Q: The target is a muconolactone isomerase domain-containing protein: MQFLFAMRVKHDATPVTNEQRAMEVAYVKGKYAADTIRQVWTRADLPGACLLIEAADESAARATVEALPLMQAGKLEIQMFVPLLPYRGFGVAGQ

The starting binder is an antibody Fv: VH: QVQLQESGPGLVKPSQTLSLTCSFSGFSLATEAIIPGWIRQPSGKGLEWLAYIFAADLKPYNPSLKSRLTISKDTSKNQVSLKITSVTAADTAVYFCARVIRLIMDYWGQGTLVTVSS VL: DIQMTQSTSSLSASVGDRVTITCRASQRISNKLAWYQQKPGKAVKLLIYYASKLQSGVPSRFSGSGSGTDYTLTISSLQQEDFATYFCQQTVDFHTTFGQGTKLEIK

Predicted complex (target, then binder):
């Protein structure tokens, strides 16, 4: 099942350190290679990111986002969370 | 009920390797948002953070000790281990493991005393 | 790199007193501060997180306040079981640091 997250940088967040950035990149690359994070976008409307997460349920999807190094450092917050179903128009057979 | 328990050797001779284990119950170490960590306190002194093990096996270490520290976890046993090589009397301390969420240590073990002495 | 200073190493007080323990950060920490209670031979206990939020199961006589670089832990009416060492922690950096501790002795 897929889940869409919109994340934003907290208004009062302290600057991201080079160590924090490097750990964030390593985590995201690992999850992308494992098909857990299917896509990441930088937001154009405000400082933040969007993520498409593959998980068994909402709890697992939220755990993936909570484990982000920048979430653990308190730099990001979840603005929006949307569970997704396959588009019926594709007939699901192309899975 | 969340519980953490450290296990250690009690006494270690100088230049040897100190090995510690922390057993967790009431939650799973497979939960990636929850980070195990190690902290120590020399007698009559303040607390010193040693290591975390983050998701994707990312392991920040205290820079002053980095060359001597190794942290690992075994999710099948729900255990975390810490090794400190080449110990000296300065490594005599009470060692704590903790559960860490967003850098807040919400549960600690009781601590285990390790003495480095001949 | 962020240093946490508790200028008072020990305090003496009587049961029923209001006690305030202070902690100063070497730079602004945006309320990312926790308070802990330590008693000999027991697990360290989290009291306060994010400067002012009370941990579940902690008595309401404990409170936290402050902003910027200056933070306080207050015990509104001291109880016999409150004698312990109290220390703060900055939760900004992965390289977390603790104050030196303030020992609260009950007279």
């Amino acid at each position: 099942m897929q889940f869409l997250f919109a994340m934003r940088v907290k208004h009062d967040a302290t600057p991201v350190t080079n160590e924090q950035r490097a750990m964030e990149v390593a985590y995201v690359k690992g999850k992308y290679a494992a098909d857990t994070i299917r896509q990441v976008w930088t937001r154009a409307d405000l400082p933040g990111a969007c993520l498409l997460i593959e998980a068994a349920d909402e709890s697992a999807a939220r755990a993936t986002v909570e484990a982000l190094p920048l979430m653990q450092a308190g730099k990001l917050e979840i603005q929006m969370f949307v569970p997704l179903l396959p588009y019926r128009g594709f007939g699901v057979a192309g899975q | 009920q969340v519980q953490l328990q450290e296990s250690g050797p009690g006494l270690v001779k100088p230049s040897q390797t100190l090995s510690l284990t922390c057993s967790f119950s009431g939650f799973s170490l497979a939960t990636e948002a929850i980070i195990p960590g190690w902290i120590r306190q020399p007698s009559g002194k303040g607390l010193e953070w040693l290591a975390y093990i983050f998701a994707a096996d990312l392991k920040p270490y205290n820079p002053s000790l980095k060359s001597r520290l190794t942290i690992s976890k075994d999710t099948s046993k729900n255990q975390v281990s810490l090794k400190i090589t080449s110990v000296t009397a300065a490594d005599t301390a009470v060692y704590f493991c903790a559960r860490v969420i967003r850098l807040i240590m919400d549960y600690w073990g009781q601590g285990t005393l390790v003495t480095v002495s001949s | 790199d962020i240093q946490m200073t508790q200028s008072t190493s020990s305090l003496s007080a009587s049961v029923g007193d209001r006690v305030t323990i202070t902690c100063r950060a070497s730079q602004r920490i945006s309320n990312k501060l926790a308070w802990y209670q330590q008693k000999p031979g027991k697990a360290v206990k989290l009291l306060i997180y994010y400067a002012s939020k009370l941990q579940s199961g902690v008595p309401s006589r404990f409170s936290g306040s402050g902003s910027g670089t200056d933070y306080t832990l207050t015990i509104s009416s001291l109880q016999q079981e409150d004698f312990a060492t109290y220390f703060c922690q900055q939760t900004v950096d992965f390289h977390t640091t603790f104050g030196q501790g303030t020992k609260l002795e009950i007279k």

Where do they meet?

A: On a mostly helical surface of the target, combining residues from E19 to K31 and from A63 to A73, edged by loop residues D12 to T14, G74 and K75. Numbering is sequential along each chain, with no antibody scheme. Binder residues carry VH or VL, and unmarked residues are the target's. Every structure and effect here is computed, and none is confirmed by experiment. Each step edits the parent, meaning the best design so far.

Q: How does VH A33Q + VH R102L look for binding?

A: Very poor; predicted binding deteriorates sharply. In the parent, VH A33 in CDR-H1 rests against E66, VH R102 in CDR-H3 forms a salt bridge with it, and both make backbone hydrogen bonds to Q72. The variant has no reliable pose. Leucine cannot pair with the acid and glutamine may crowd it, but either edit could be responsible.

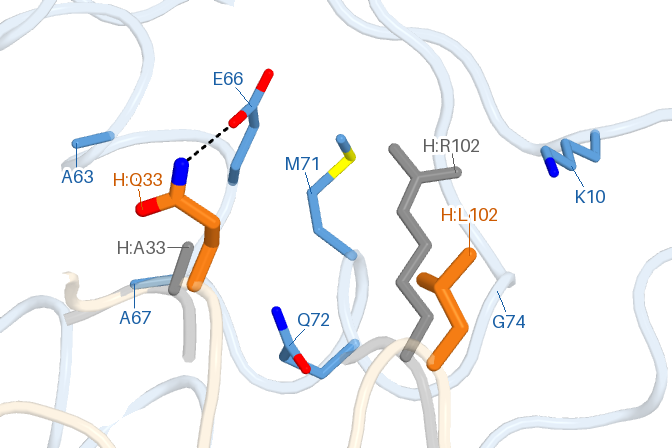
VH A33Q + VH R102L near E66 and Q72, with old side chains gray, new ones orange and target residues blue. Throughout, dashed lines are the polar contacts of just the one model drawn; the text goes by what most predictions agree on, which may be fewer bonds.

Q: Does the VH E32K + VL V92T variant still hold onto the target as well as before?

A: No, it is predicted to hold on far less well. The parent's VH E32 forms a salt bridge with K31, and VL V92 in CDR-L3 lies against T14. No dependable placement emerges afterwards. Putting lysine opposite lysine is a plausible cause, though the more polar threonine may contribute.

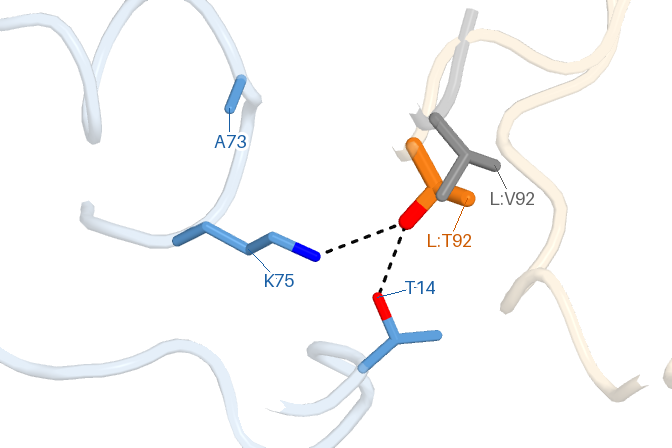
VL V92T with target T14, A73 and K75.

Q: Does VH I35V give better affinity than the parent has?

A: No, predicted affinity is about equal, so the parent stays. Isoleucine at this CDR-H1 position leans on Q72, while valine, one carbon smaller, only grazes it. That contact apparently contributes little.

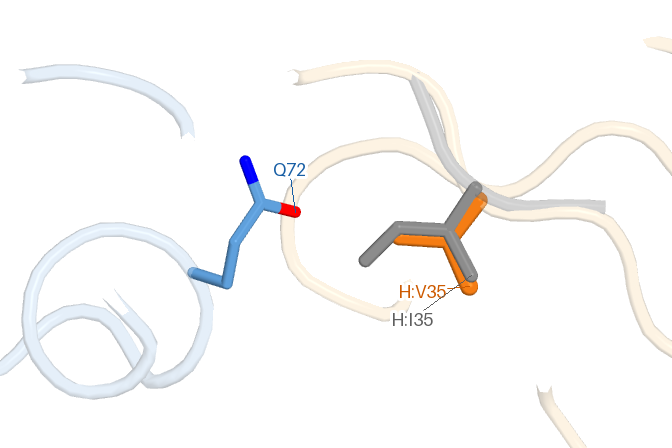
VH I35V beside target Q72.

Q: Is VH F54Y + VL F94L neutral as far as binding goes?

A: No, it is modelled as highly detrimental. VH F54 in CDR-H2 contacts M23 and Q72, while VL F94 in CDR-L3 nestles among Q20, M23, P69 and A73. With a hydroxyl added to one ring and the other ring gone, the binder's position becomes uncertain. Packing around M23 may suffer from either edit.

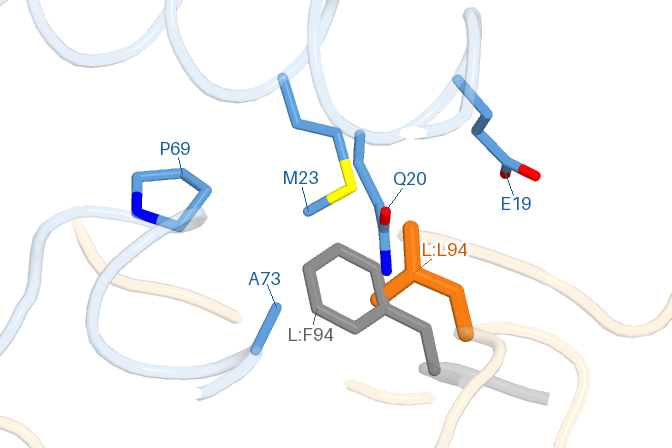
VL F94L among target Q20, M23, P69 and A73.

Q: Is VH E32Y + VH I35H likely to hurt the interaction?

A: Yes, it is expected to hurt badly. Tyrosine removes the charge that pairs with K31, and histidine puts a polar ring where isoleucine meets Q72. No trustworthy complex results. Both variants lacking an acid at VH 32 fare badly, which suggests the salt bridge matters, although each carries a second edit.

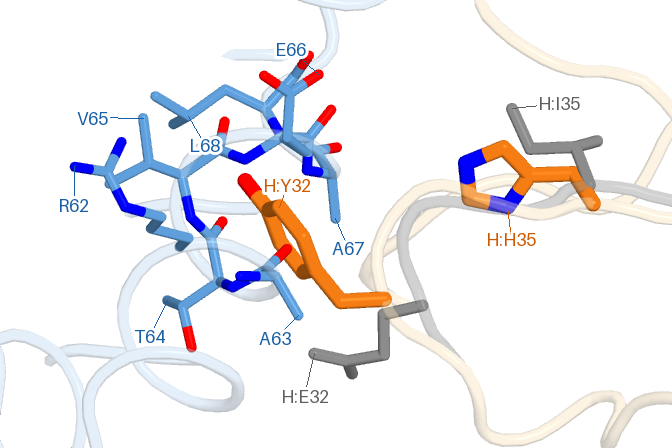
VH E32Y + VH I35H laid onto the parent's pose, with target R62 through L68.

Q: Is complex formation favoured or disfavoured by VH A56L?

A: Favoured, in the prediction, and this becomes the parent. Alanine at this CDR-H2 position hardly reaches Y27, whereas leucine settles against Y27, G30 and K31. Glycine leaves an opening on the helix surface, and leucine probably fills it, burying nonpolar surface between the tyrosine ring and the lysine's carbon chain.

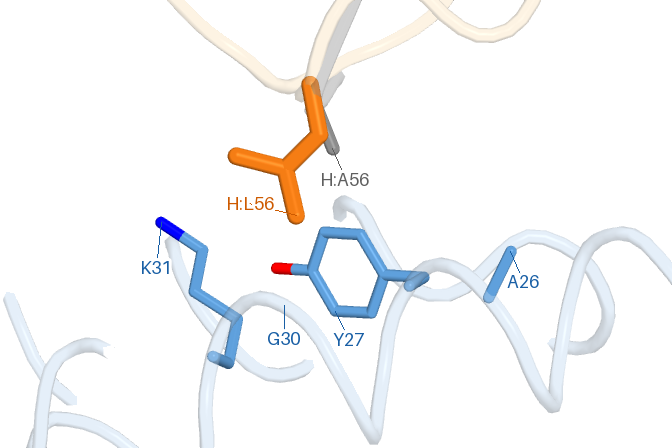
VH A56L with target A26, Y27, G30 and K31.

Q: How does VH F54L + VL F94T look for binding?

A: Very poor; computed binding falls far below the new parent's. Both aromatic rings contacting M23 give way to smaller side chains, and the binder cannot be placed with confidence. Lost hydrophobic packing is the likely reason, but this step cannot divide the effect between the positions.

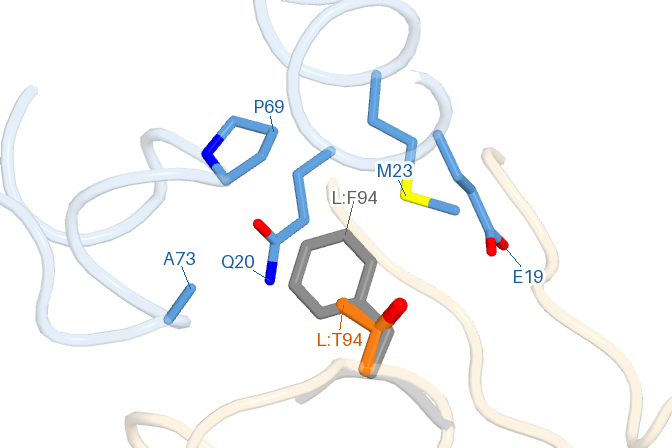
VL F94T with target Q20, M23, P69 and A73.

Q: Does the VH R102S variant hold on as well as the parent?

A: No, its predicted hold is much weaker. Arginine supplies the salt bridge to E66, along with packing and a backbone hydrogen bond at Q72. With short, uncharged serine, no convincing pose remains. This edit stands alone, so the loss belongs to VH 102, where reach and positive charge probably both count.

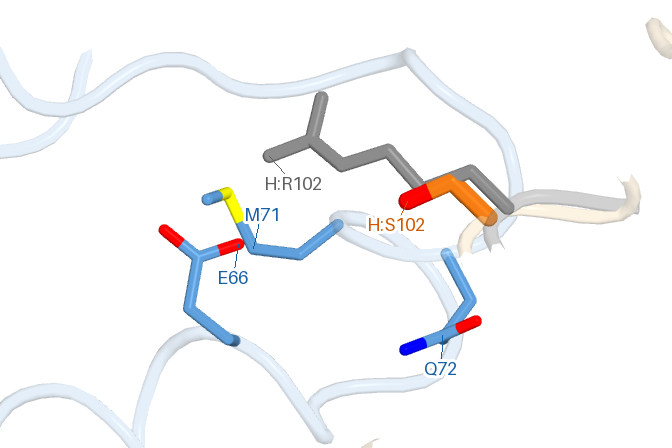
VH R102S near target E66, M71 and Q72.

Q: Does VH F54R improve on the parent's affinity?

A: No, modelled affinity is far poorer. Phenylalanine lies against M23 and Q72, while the arginine variant has no reliable bound arrangement. A flexible, charged side chain is presumably a poor substitute for a flat, nonpolar ring beside methionine.

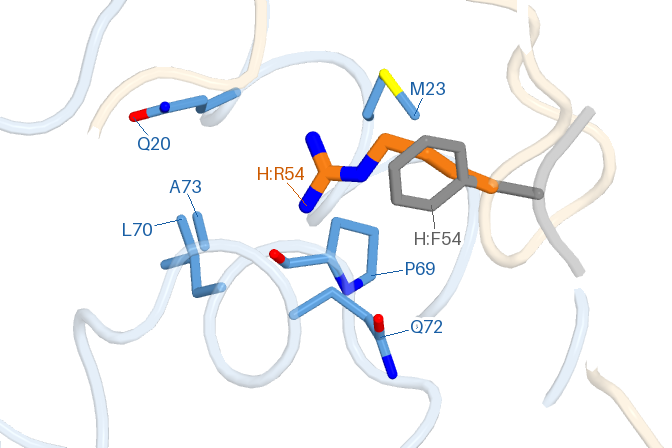
VH F54R laid onto the parent's pose, near target M23, P69 and Q72.

Q: Is VL F94G a neutral edit?

A: No, it is predicted to be severely detrimental. Glycine removes the whole side chain spanning Q20 and M23 on one helical stretch and P69 and A73 on the other, leaving the docking uncertain. The ring appears to be an anchor, consistent with the paired leucine and threonine variants.

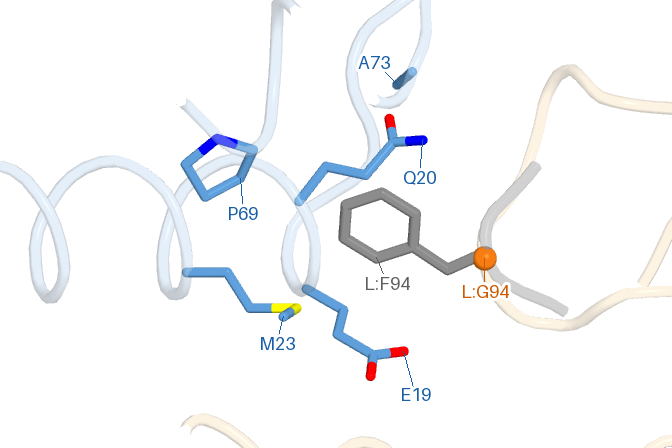
VL F94G amid target Q20, M23, P69 and A73.

Q: Would VH A33N + VH L56W be likely to hurt the interaction?

A: Yes, the prediction is that it hurts, so the parent stays. Asparagine keeps alanine's contacts with E66 and Q72 and adds A67. Tryptophan meets Y27, G30 and K31 as leucine does, and VL H95 gains a hydrogen bond to E19. These contacts do not explain the decline.

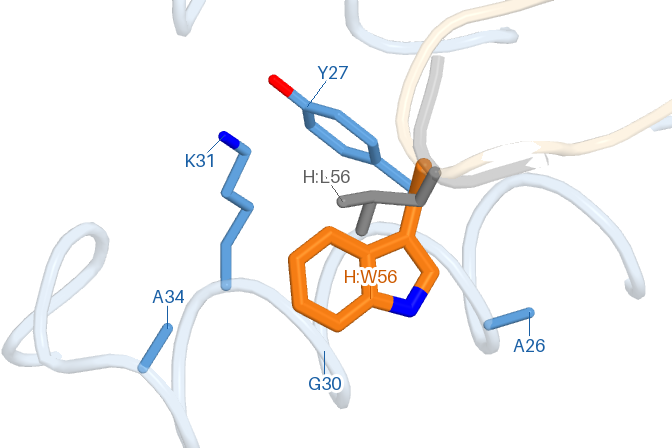
VH L56W with target Y27, G30, K31 and A34.

Q: Does VH P60A + VL K32Q favour or disfavour complex formation?

A: It favours the modelled complex, and both edits join the parent. Alanine gives up proline's packing against M23 and only brushes E19 and M23. In CDR-L1, glutamine hydrogen-bonds to the backbone of A73, where lysine uses that of G74. Nearby, VL R28 gains hydrogen bonds to the D12 and A13 backbone and VL S30 closes against D12, while VH I35 loses its packing on Q72. A better seated CDR-L1 may outweigh the losses, but neither edit is isolated.

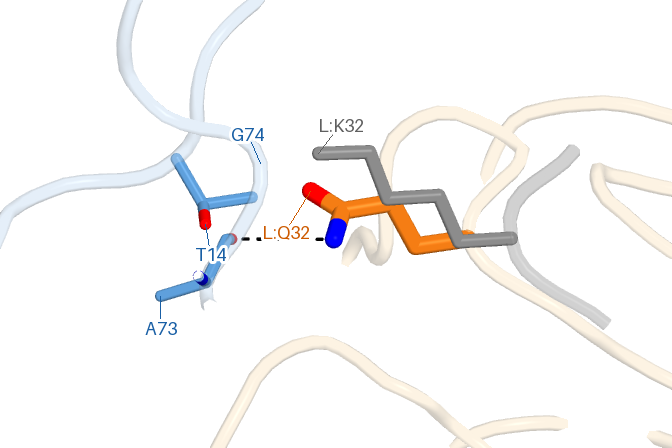
VL K32Q near target T14, A73 and G74.

Q: How does VH T31N + VH V100A look for binding?

A: Promising: predicted binding improves, and the pair is carried forward. Neither original residue touches the target steadily; afterwards VH N31 just skims A63, and VH A100 still makes no lasting contact. Elsewhere, VH I35 regains Q72, and VL H95 both hydrogen-bonds to E19 and presses against it. The benefit may be indirect, through loop positioning, and could come from either edit.

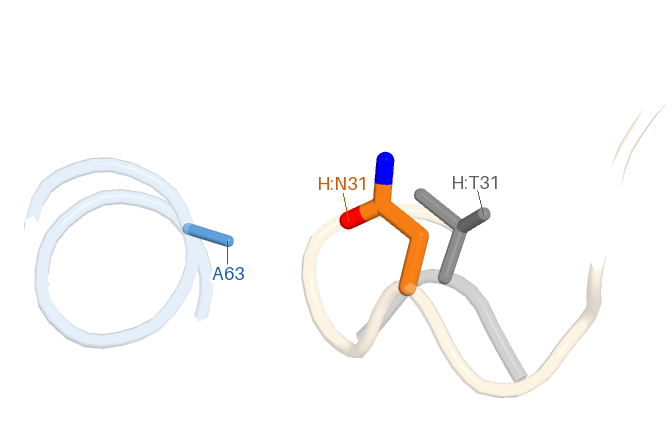
VH T31N beside target A63.

Q: Does the VH A60P + VH I101R variant hold on as well as before?

A: Yes, about as well in the prediction, and the parent is kept. Proline recovers its packing against M23, and VL F94 picks up A73. At VH 101, isoleucine grazes Q72 and arginine only grazes E66 and Q72, without a salt bridge. Alanine at VH 60 thus looks dispensable, unless the two edits offset each other.

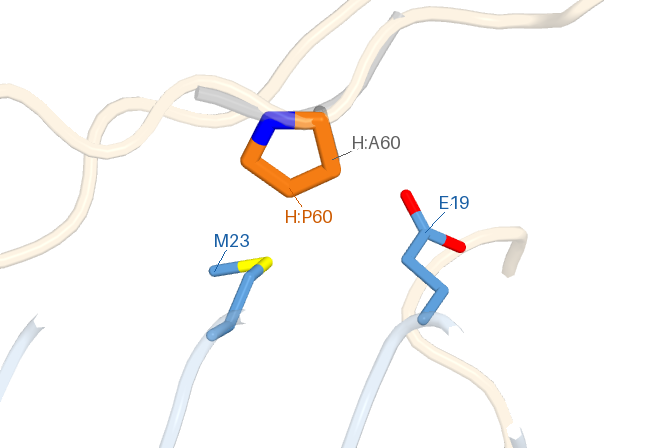
VH A60P with target E19 and M23.

Q: Does VH N31V + VH E32D give better affinity than the parent?

A: No, computed affinity is about equal, and neither edit is retained. Valine drops the faint touch on A63, while aspartate preserves the salt bridge to K31. VH A33 gains contact with A67, and VH F54 loses its packing on Q72. A shorter acid seems to serve, suggesting that charge matters more than length at VH 32.

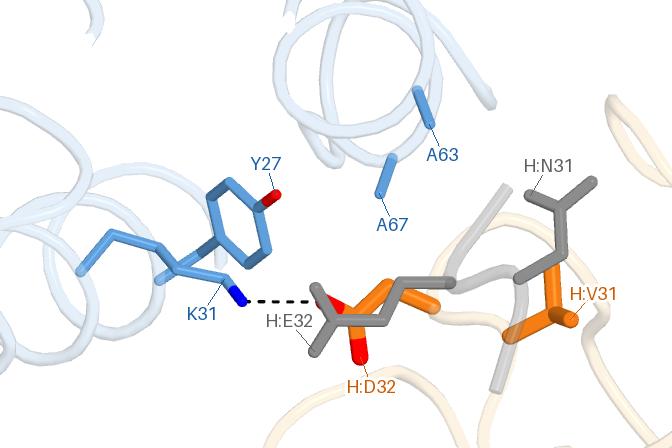
VH N31V + VH E32D near target Y27, K31, A63 and A67.

Q: Is VH L56Y + VL S30N neutral for binding?

A: No, it is computed to be strongly detrimental. Tyrosine keeps only G30 from leucine's contacts, losing Y27 and K31. Asparagine retains serine's hydrogen bond to the D12 backbone but shifts its packing from D12 to T14, and VL R28 loses its bond to D12. A poorer fit on the helix, a disturbed CDR-L1, or both could account for it.

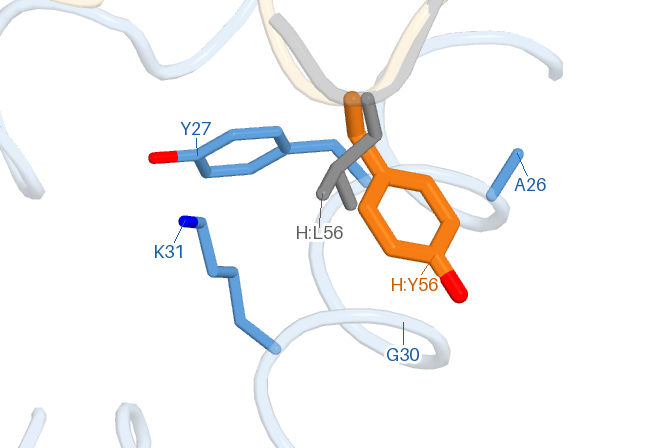
VH L56Y with target A26, Y27, G30 and K31.

Q: Which design comes out best overall?

A: The one carrying VH T31N + VH A56L + VH P60A + VH V100A + VL K32Q. It is predicted to bind far better than the start, with a confidently modelled interface.

Its sequence is: VH: QVQLQESGPGLVKPSQTLSLTCSFSGFSLANEAIIPGWIRQPSGKGLEWLAYIFALDLKAYNPSLKSRLTISKDTSKNQVSLKITSVTAADTAVYFCARAIRLIMDYWGQGTLVTVSS VL: DIQMTQSTSSLSASVGDRVTITCRASQRISNQLAWYQQKPGKAVKLLIYYASKLQSGVPSRFSGSGSGTDYTLTISSLQQEDFATYFCQQTVDFHTTFGQGTKLEIK

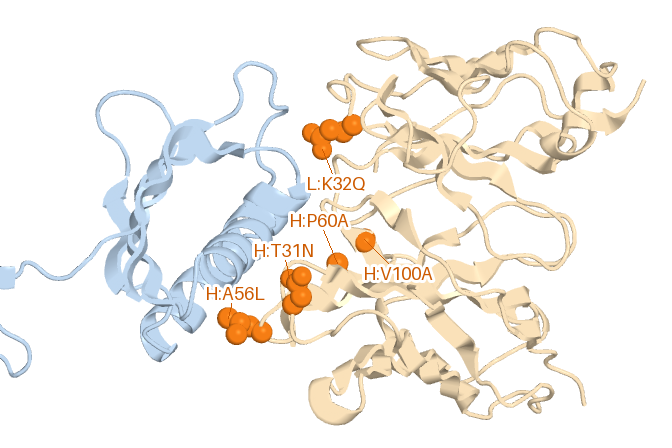
The whole final complex, with the target pale blue, the binder pale orange and side chains that differ from the start as orange spheres.

Q: What does this target want from a binder?

A: The predictions favour a hydrophobic centre around M23, with phenylalanine at VH 54 and VL 94, extended by leucine at VH 56 against Y27, G30 and K31. They also favour arginine at VH 102, facing E66 and Q72. Single edits support each of these choices. VH A55 and VH L58 add to the nonpolar patch, though neither is varied.

Around that centre, the preference seems to be for either acid at VH 32 opposite K31, with hydrogen bonds from VL H95 to E19 and from CDR-L1 to the backbone of D12 and A73. That evidence is softer because it comes from paired edits. VH 35 accepts isoleucine or valine.

The predictions argue against putting arginine at VH 54, stripping the ring from VL 94 or shortening VH R102 to serine. More tentatively, they discourage losing the acid at VH 32, enlarging VH A33 or placing a bulky aromatic at VH 56.